A single tryptophan, the only one in the chain, sits among the tyrosines and leucines of a mostly helical patch on the HigA family addiction module antitoxin from Lactiplantibacillus pentosus. That protein is our target, and the binder is a 116-residue nanobody.

Target sequence: MGKEIEYKDIIAFHPGGYIEELIAYLNITQAEFAQHVRLPTETISQIISGEASITLPMATKLADYTGISSQTWLNLQAKYDEKISEIENTSD

Starting nanobody: QLQLVESGGGLVQAGGSMRLSCAASGTDPTFAMGWHRQAPGKQRELVAKIVASEIDYDDSVKGRFTISRDNTKNTVYLQMNSLKVEDTAVYYCAARDLLLGLEEYWGQGTQVTVSS

The two are predicted to dock like this:
């Protein structure tokens, strides 16, 4: 499951893609980013790959380090979830 | 759209102090904000930046300039102390908002003139 899923012109973009771009801009490793946000490296990897959803505790830690509000992270996750649900409804 | 408005420039004597402000409109506070400057006949150069929780300064201003951020006002500040004639330049605020496609946004610039 990648950062972006497309089906019949519906696009779902997982917020892990923004984390991956931020890490690249900072020029650090995923492990270093995980240390800064105080989350396990495996958790960051799973969010980036789209395998894990951003929860409120994760969003809070992301906000503390990045300056991007926890509500923004949660809204991005909710939008992804909405688009995935839309894709699932059209593929039946 | 992200818009940046600088303020606080002007004329100051060498050894003096000045504080610049840059207000950002639009979305959440950006993950990267900073100040650049361009003196006459020179290329624009980085002065200071905040990226996430990391702060970085050009060597020429370390110890004299302080960058800070107030997320409740979407505003970044540059406190400039012990000013030198060489600090004379147009100072530009720059910001990068990951959620707006990673493009870098610039303010209009504010003139800082340091007289001897």
């Amino acid at each position: 499951m990648g950062k972006e899923i497309e089906y019949k012109d519906i696009i779902a973009f997982h917020p892990g893609g923004y984390i991956e771009e931020l890490i690249a801009y900072l020029n650090i490793t995923q492990a270093e980013f995980a240390q800064h946000v105080r989350l396990p490296t495996e958790t960051i990897s799973q969010i980036i790959s789209g395998e894990a959803s951003i929860t409120l505790p994760m969003a809070t830690k992301l906000a503390d380090y990045t300056g991007i509000s926890s509500q923004t992270w949660l809204n991005l996750q909710a939008k992804y979830d909405e688009k995935i649900s839309e894709i699932e409804n059209t593929s039946d | 759209q992200l818009q940046l408005v600088e303020s606080g420039g002007g004329l100051v004597q060498a050894g003096g102090s000045m504080r610049l402000s840059c207000a950002a409109s639009g979305t959440d506070p950006t993950f990267a904000m900073g100040w650049h400057r361009q003196a006459p006949g020179k290329q624009r150069e980085l002065v200071a930046k905040i990226v996430a929780s990391e702060i970085d300064y050009d060597d020429s201003v370390k110890g004299r300039f302080t960058i800070s951020r107030d997320n409740t006002k979407n505003t970044v500040y540059l406190q400039m102390n012990s000013l030198k004639v060489e600090d004379t330049a147009v100072y530009y605020c720059a910001a990068r908002d990951l959620l707006l496609g990673l493009e870098e946004y610039w303010g209009q610039g504010t003139q800082v003139t340091v007289s001897s």

Every structure and outcome here comes from computation, and none from measurement. Residues are numbered sequentially along each chain, without an antibody numbering scheme. Each round makes substitutions in the incumbent, the best design so far. The first incumbent is the starting nanobody, which the model cannot place on the target with confidence.

Round 1 makes F31Q in the binder's CDR1 loop. Per the model, it impairs recognition of the target. Neither version has a reliable pose, so there are no contacts to compare. Trading an aromatic ring for a polar amide may remove useful hydrophobic surface, and F31 stays.

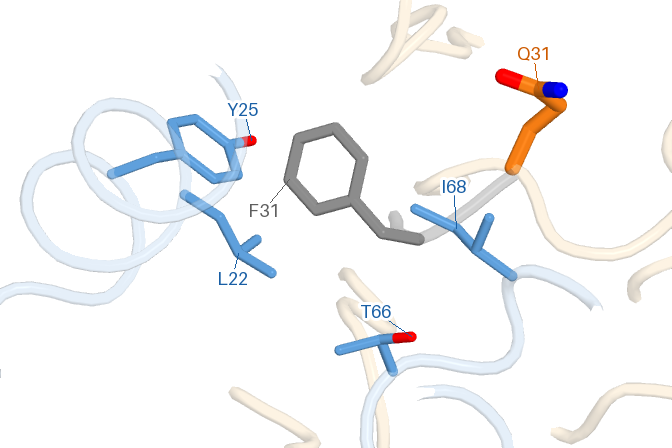
F31Q near target L22, Y25, T66 and I68, with the old side chain in gray, the new one in orange and target residues in blue. These views use one predicted model apiece and draw its polar contacts as dashes; some don't hold up in repeat predictions, and the text doesn't count them.

Round 2 tries A52H in CDR2, and it is flagged for a predicted loss of affinity. A methyl group becomes a much larger, polar ring. The position may have little room, though the placement remains too uncertain to show a clash.

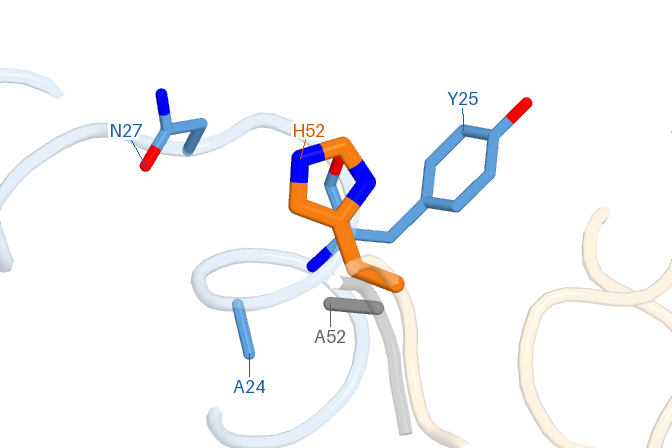
A52H near target A24, Y25 and N27, with the old binder overlaid on the new pose.

Round 3 looks at R96H in CDR3, and the predicted call is reduced binding. Histidine shortens the side chain and removes most of its positive charge. No trustworthy contacts emerge, but shedding charge is apparently not enough to help here.

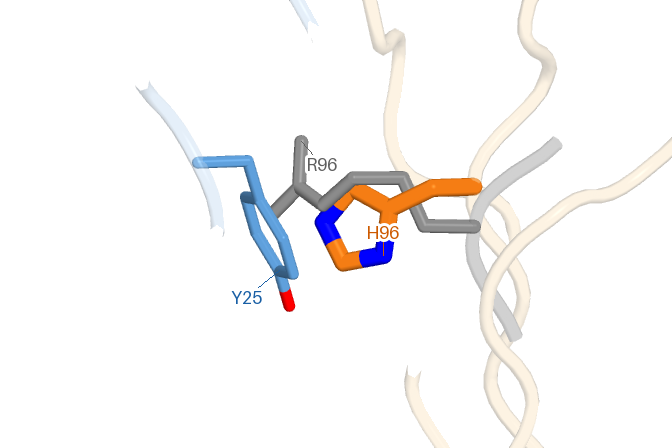
R96H beside target Y25.

Round 4 makes S53F in CDR2. By the model's reckoning, this variant is a weaker binder than the incumbent. A small hydrogen-bonding side chain gives way to a bulky nonpolar one. Either the lost hydroxyl or the added bulk could matter, and the uncertain pose cannot tell us which.

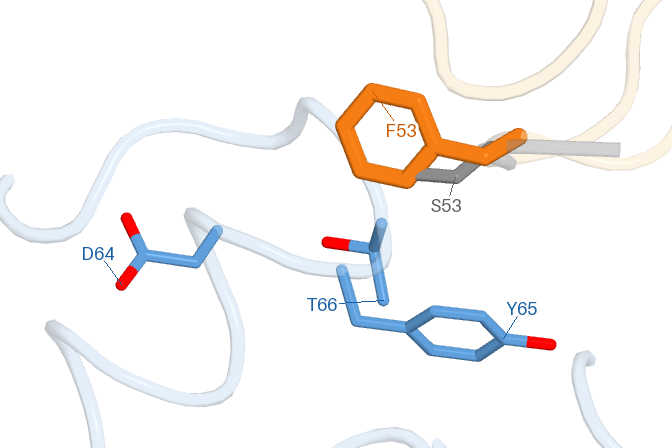
S53F near target D64, Y65 and T66.

Round 5 tries R96Y, which, per the model, impairs recognition. Tyrosine replaces the flexible, charged arginine in CDR3 with a neutral, rigid ring. With no dependable structure, we can only suspect that rings suit this position poorly.

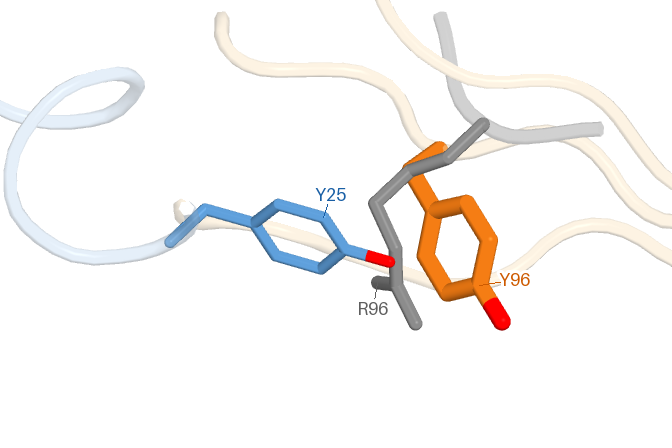
R96Y beside target Y25.

Round 6 pairs two CDR3 substitutions, R96H/L99F, and the flag is for an expected drop in affinity. R96H already fares worse alone, and turning binder L99 into an aromatic does not rescue it. The pose is still unresolved, and the starting nanobody remains the incumbent.

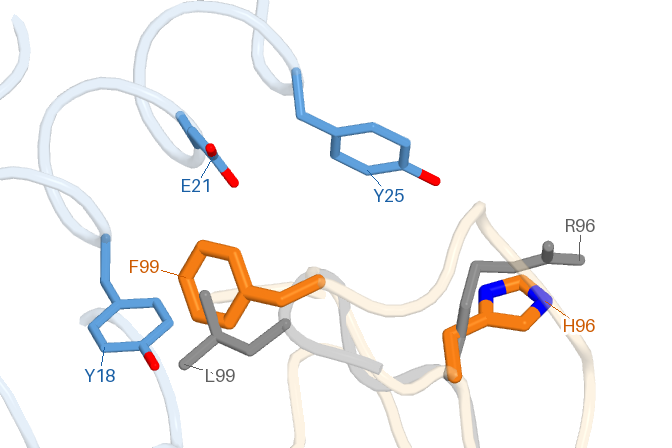
R96H/L99F near target Y18, E21 and Y25, with the old binder overlaid on the new pose.

Round 7 looks at P29L/R96I, spanning CDR1 and CDR3. The predicted call is enhanced binding, and the nanobody now has a well-defined position on the target. Binder L29 rests against target Y18 and I68, while binder I96 just grazes target Y25.

Both new side chains are aliphatic, a plausible match for this oily patch, and removing proline may also let CDR1 adopt a different shape. Because the substitutions arrive together, neither can take the credit alone. Both carry forward.

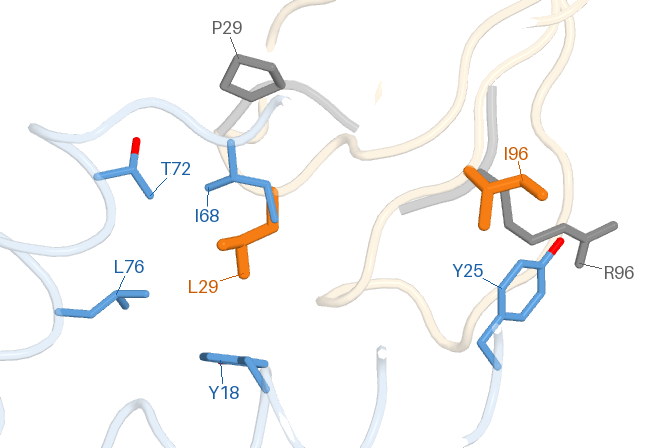
P29L/R96I near target Y18, Y25, I68, T72 and L76, with the old binder overlaid on the new pose.

Round 8 makes T30I in CDR1. By the model's reckoning, the variant binds about as well as the incumbent. Isoleucine keeps threonine's branched shape while dropping its hydroxyl, and both only brush target G67 and I68. Binder A52 picks up a contact with target T66 to no clear benefit, so the incumbent keeps T30.

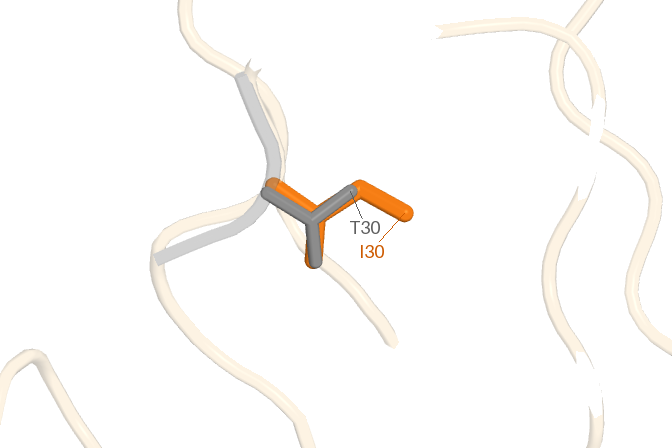
T30I, with no target residue near enough to be drawn.

Round 9 tries L29A, and per the model it enhances recognition. Leucine reaches both Y18 and I68 on the target, whereas alanine keeps only I68. Elsewhere, binder L98 gains packing against target I68, binder L99 meets target Y18, and the backbone of binder D28 forms a hydrogen bond to target T72. Binder L102 loses its contact with target Y25.

The CDR3 leucines gain contacts with the very residues that L29 was touching, which suggests that a smaller residue in CDR1 lets them settle in. A29 joins the incumbent.

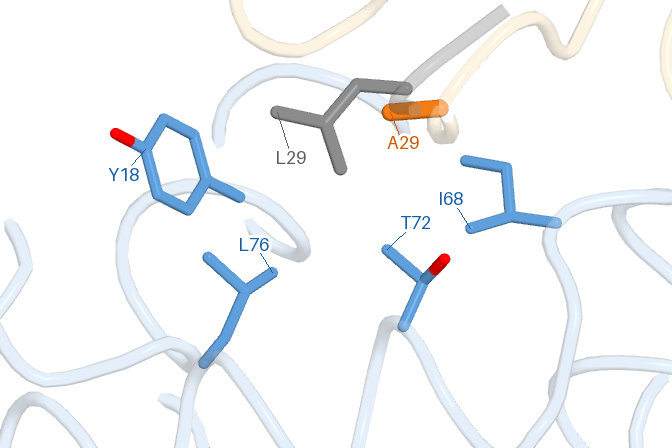
L29A near target Y18, I68, T72 and L76.

Round 10 brings T30W, flagged for a computed loss of affinity. Despite its size, tryptophan makes the same glancing contact with target G67 and I68 as threonine. The contacts do not explain the loss, though a large ring may be awkward for the loop to accommodate.

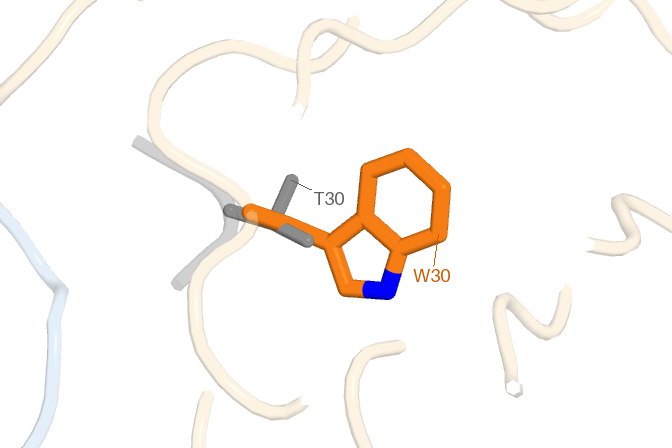
T30W, with no target residue within drawing range.

Round 11 looks at V51K in CDR2, and the prediction is reduced binding. Valine lightly touches target Y25 and L26. Lysine lies more fully against L26, and binder L102 gains a contact with target E21. Putting a charge beside hydrophobic residues, or losing valine's branched shape, may cost more than that extra packing returns. V51 stays.

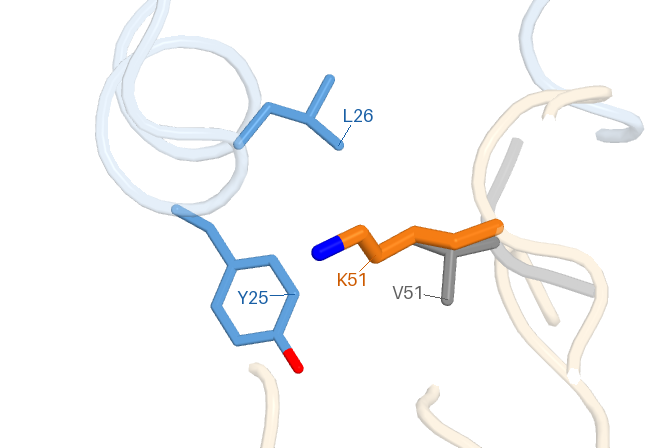
V51K near target Y25 and L26.

Round 12 makes L98R in CDR3. By the model's reckoning, this is a far weaker binder than the incumbent. L98 nestles among target Y18, L22, I68 and W73, the lone tryptophan. With arginine there, the model can no longer place the nanobody reliably. The likely reason is that a pocket of rings and aliphatic side chains offers little compensation for stripping water from a long, charged group.

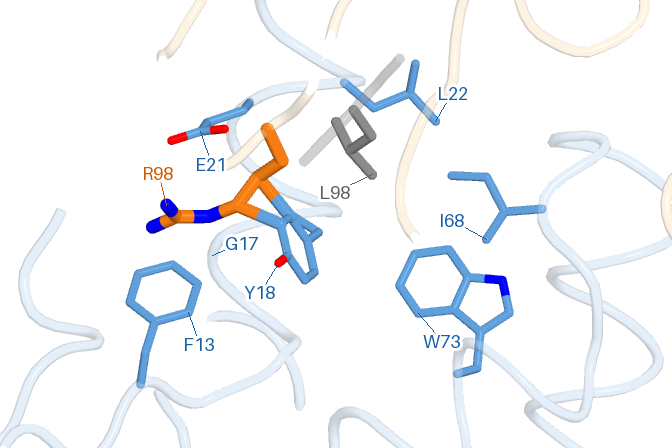
L98R among target F13, G17, Y18, E21, L22, I68 and W73.

Round 13 tries T30K, which the model expects to impair recognition. Lysine, like threonine, only skims target G67 and I68, and binder D28 even adds a hydrogen bond to target T72. Nothing in those contacts accounts for the decline, although a charge may be unwelcome at the edge of a nonpolar patch.

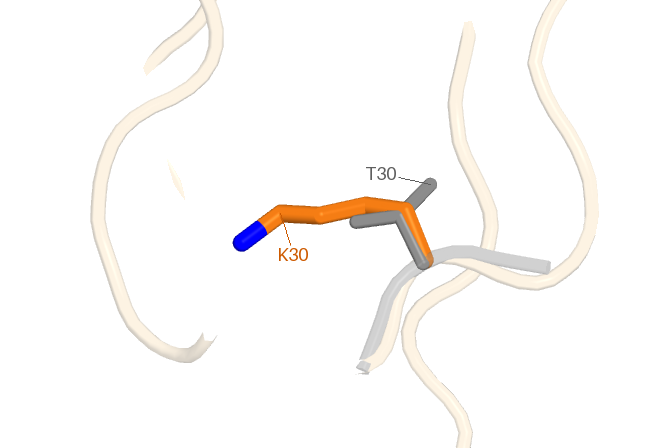
T30K, with no target residue close enough to show.

Round 14 returns to T30I, now with alanine at binder position 29, and it is flagged for a predicted affinity gain. Isoleucine keeps the light contacts with target G67 and I68 and adds an equally light one with T66, which is thin evidence for a mechanism.

The same substitution makes no clear difference in round 8, and the two backgrounds differ only at position 29. Perhaps A29 seats the loop so that a nonpolar neighbor becomes useful. I30 carries forward.

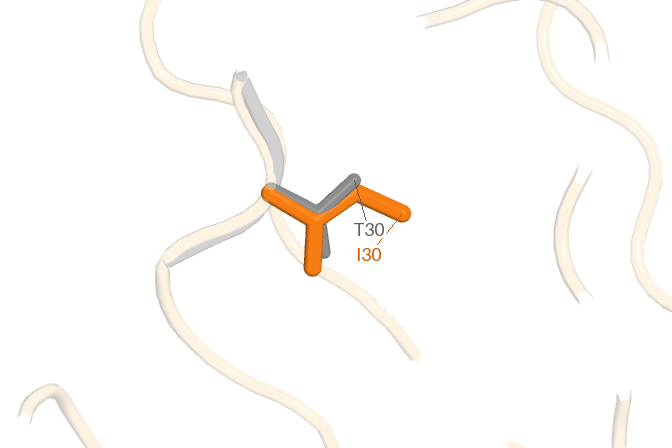
T30I, with no target residue near enough to appear.

Round 15 looks at I30E/I96Y, and the predicted call is reduced binding. Binder E30 trades isoleucine's faint contacts for packing on target I68 and a hydrogen bond to target T72. Binder I96 sits firmly against target Y25 in the incumbent, but Y96 hardly reaches it.

The whole pose also shifts. Binder K49 gains a hydrogen bond to target Y25, and binder V51 presses against target Y25 and L26. Meanwhile CDR1 gives up the D28 backbone bond to target T72, the A29 contact with target I68 and the F31 contact with target L22. The new arrangement seems a poor exchange, though neither substitution can be blamed alone. Both isoleucines stay.

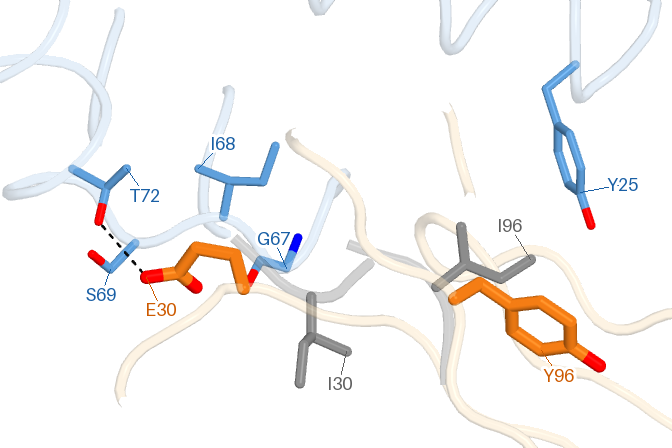
I30E/I96Y near target Y25, G67, I68, S69 and T72.

Round 16 makes D28N/F31W in CDR1. By the model's reckoning, the variant binds far more weakly than the incumbent. Binder N28 keeps the backbone hydrogen bond to target T72 but lacks the additional one that aspartate makes. Binder W31 retains phenylalanine's contacts with target L22, Y25 and I68 and extends to L26. Binder L102 gains target E21, while binder A29 comes away from target I68.

The larger ring may push CDR1 out of position, the neutral amide may be a poorer partner for the target's threonine, or both. This round cannot separate the two, and neither is kept.

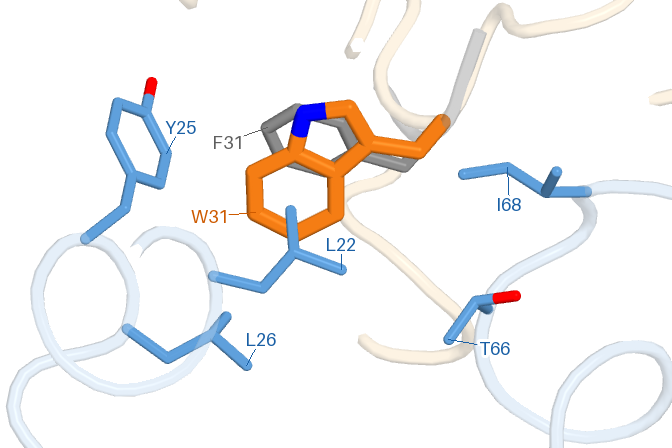
F31W near target L22, Y25, L26, T66 and I68.

The best design overall is the one from round 14, which differs from the start by P29A/T30I/R96I. It has a confidently modelled interface and is predicted to be a far better binder than the starting nanobody.

Final nanobody: QLQLVESGGGLVQAGGSMRLSCAASGTDAIFAMGWHRQAPGKQRELVAKIVASEIDYDDSVKGRFTISRDNTKNTVYLQMNSLKVEDTAVYYCAAIDLLLGLEEYWGQGTQVTVSS

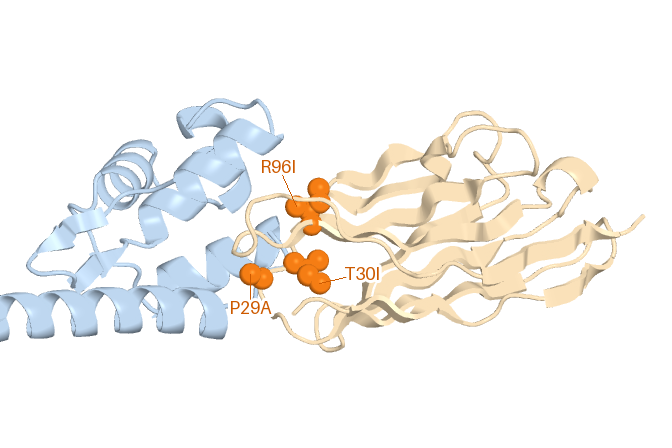
The final complex, with the target in pale blue, the binder in pale orange and the side chains that differ from the start as orange spheres.

For this target, the predictions favor well-fitted hydrophobic side chains with hydrogen bonds around them. In CDR3, that means L98 in the pocket formed by target Y18, L22, I68 and W73, supported by binder L99 against target Y18 and L76, and by an aliphatic I96 against target Y25. In CDR1, they favor F31 across target L22, Y25 and I68, a small A29 on target I68 and, alongside that alanine, a nonpolar I30.

Around this core, binder D28 hydrogen bonds to target T72 through both backbone and side chain. The small CDR2 residues A52 and S53 lie against target Y65, with the serine bonding to its backbone, and framework N71 rests on target G67.

The predictions argue most strongly against arginine at binder position 98 and the D28N/F31W pair. They also disfavor glutamine at 31, lysine at 30 or 51, and the rings tried at 30, 52, 53 and 96. Extra contacts alone are a poor guide here: the favored design keeps the hydrophobic pocket filled and appears to leave its loops room to sit together.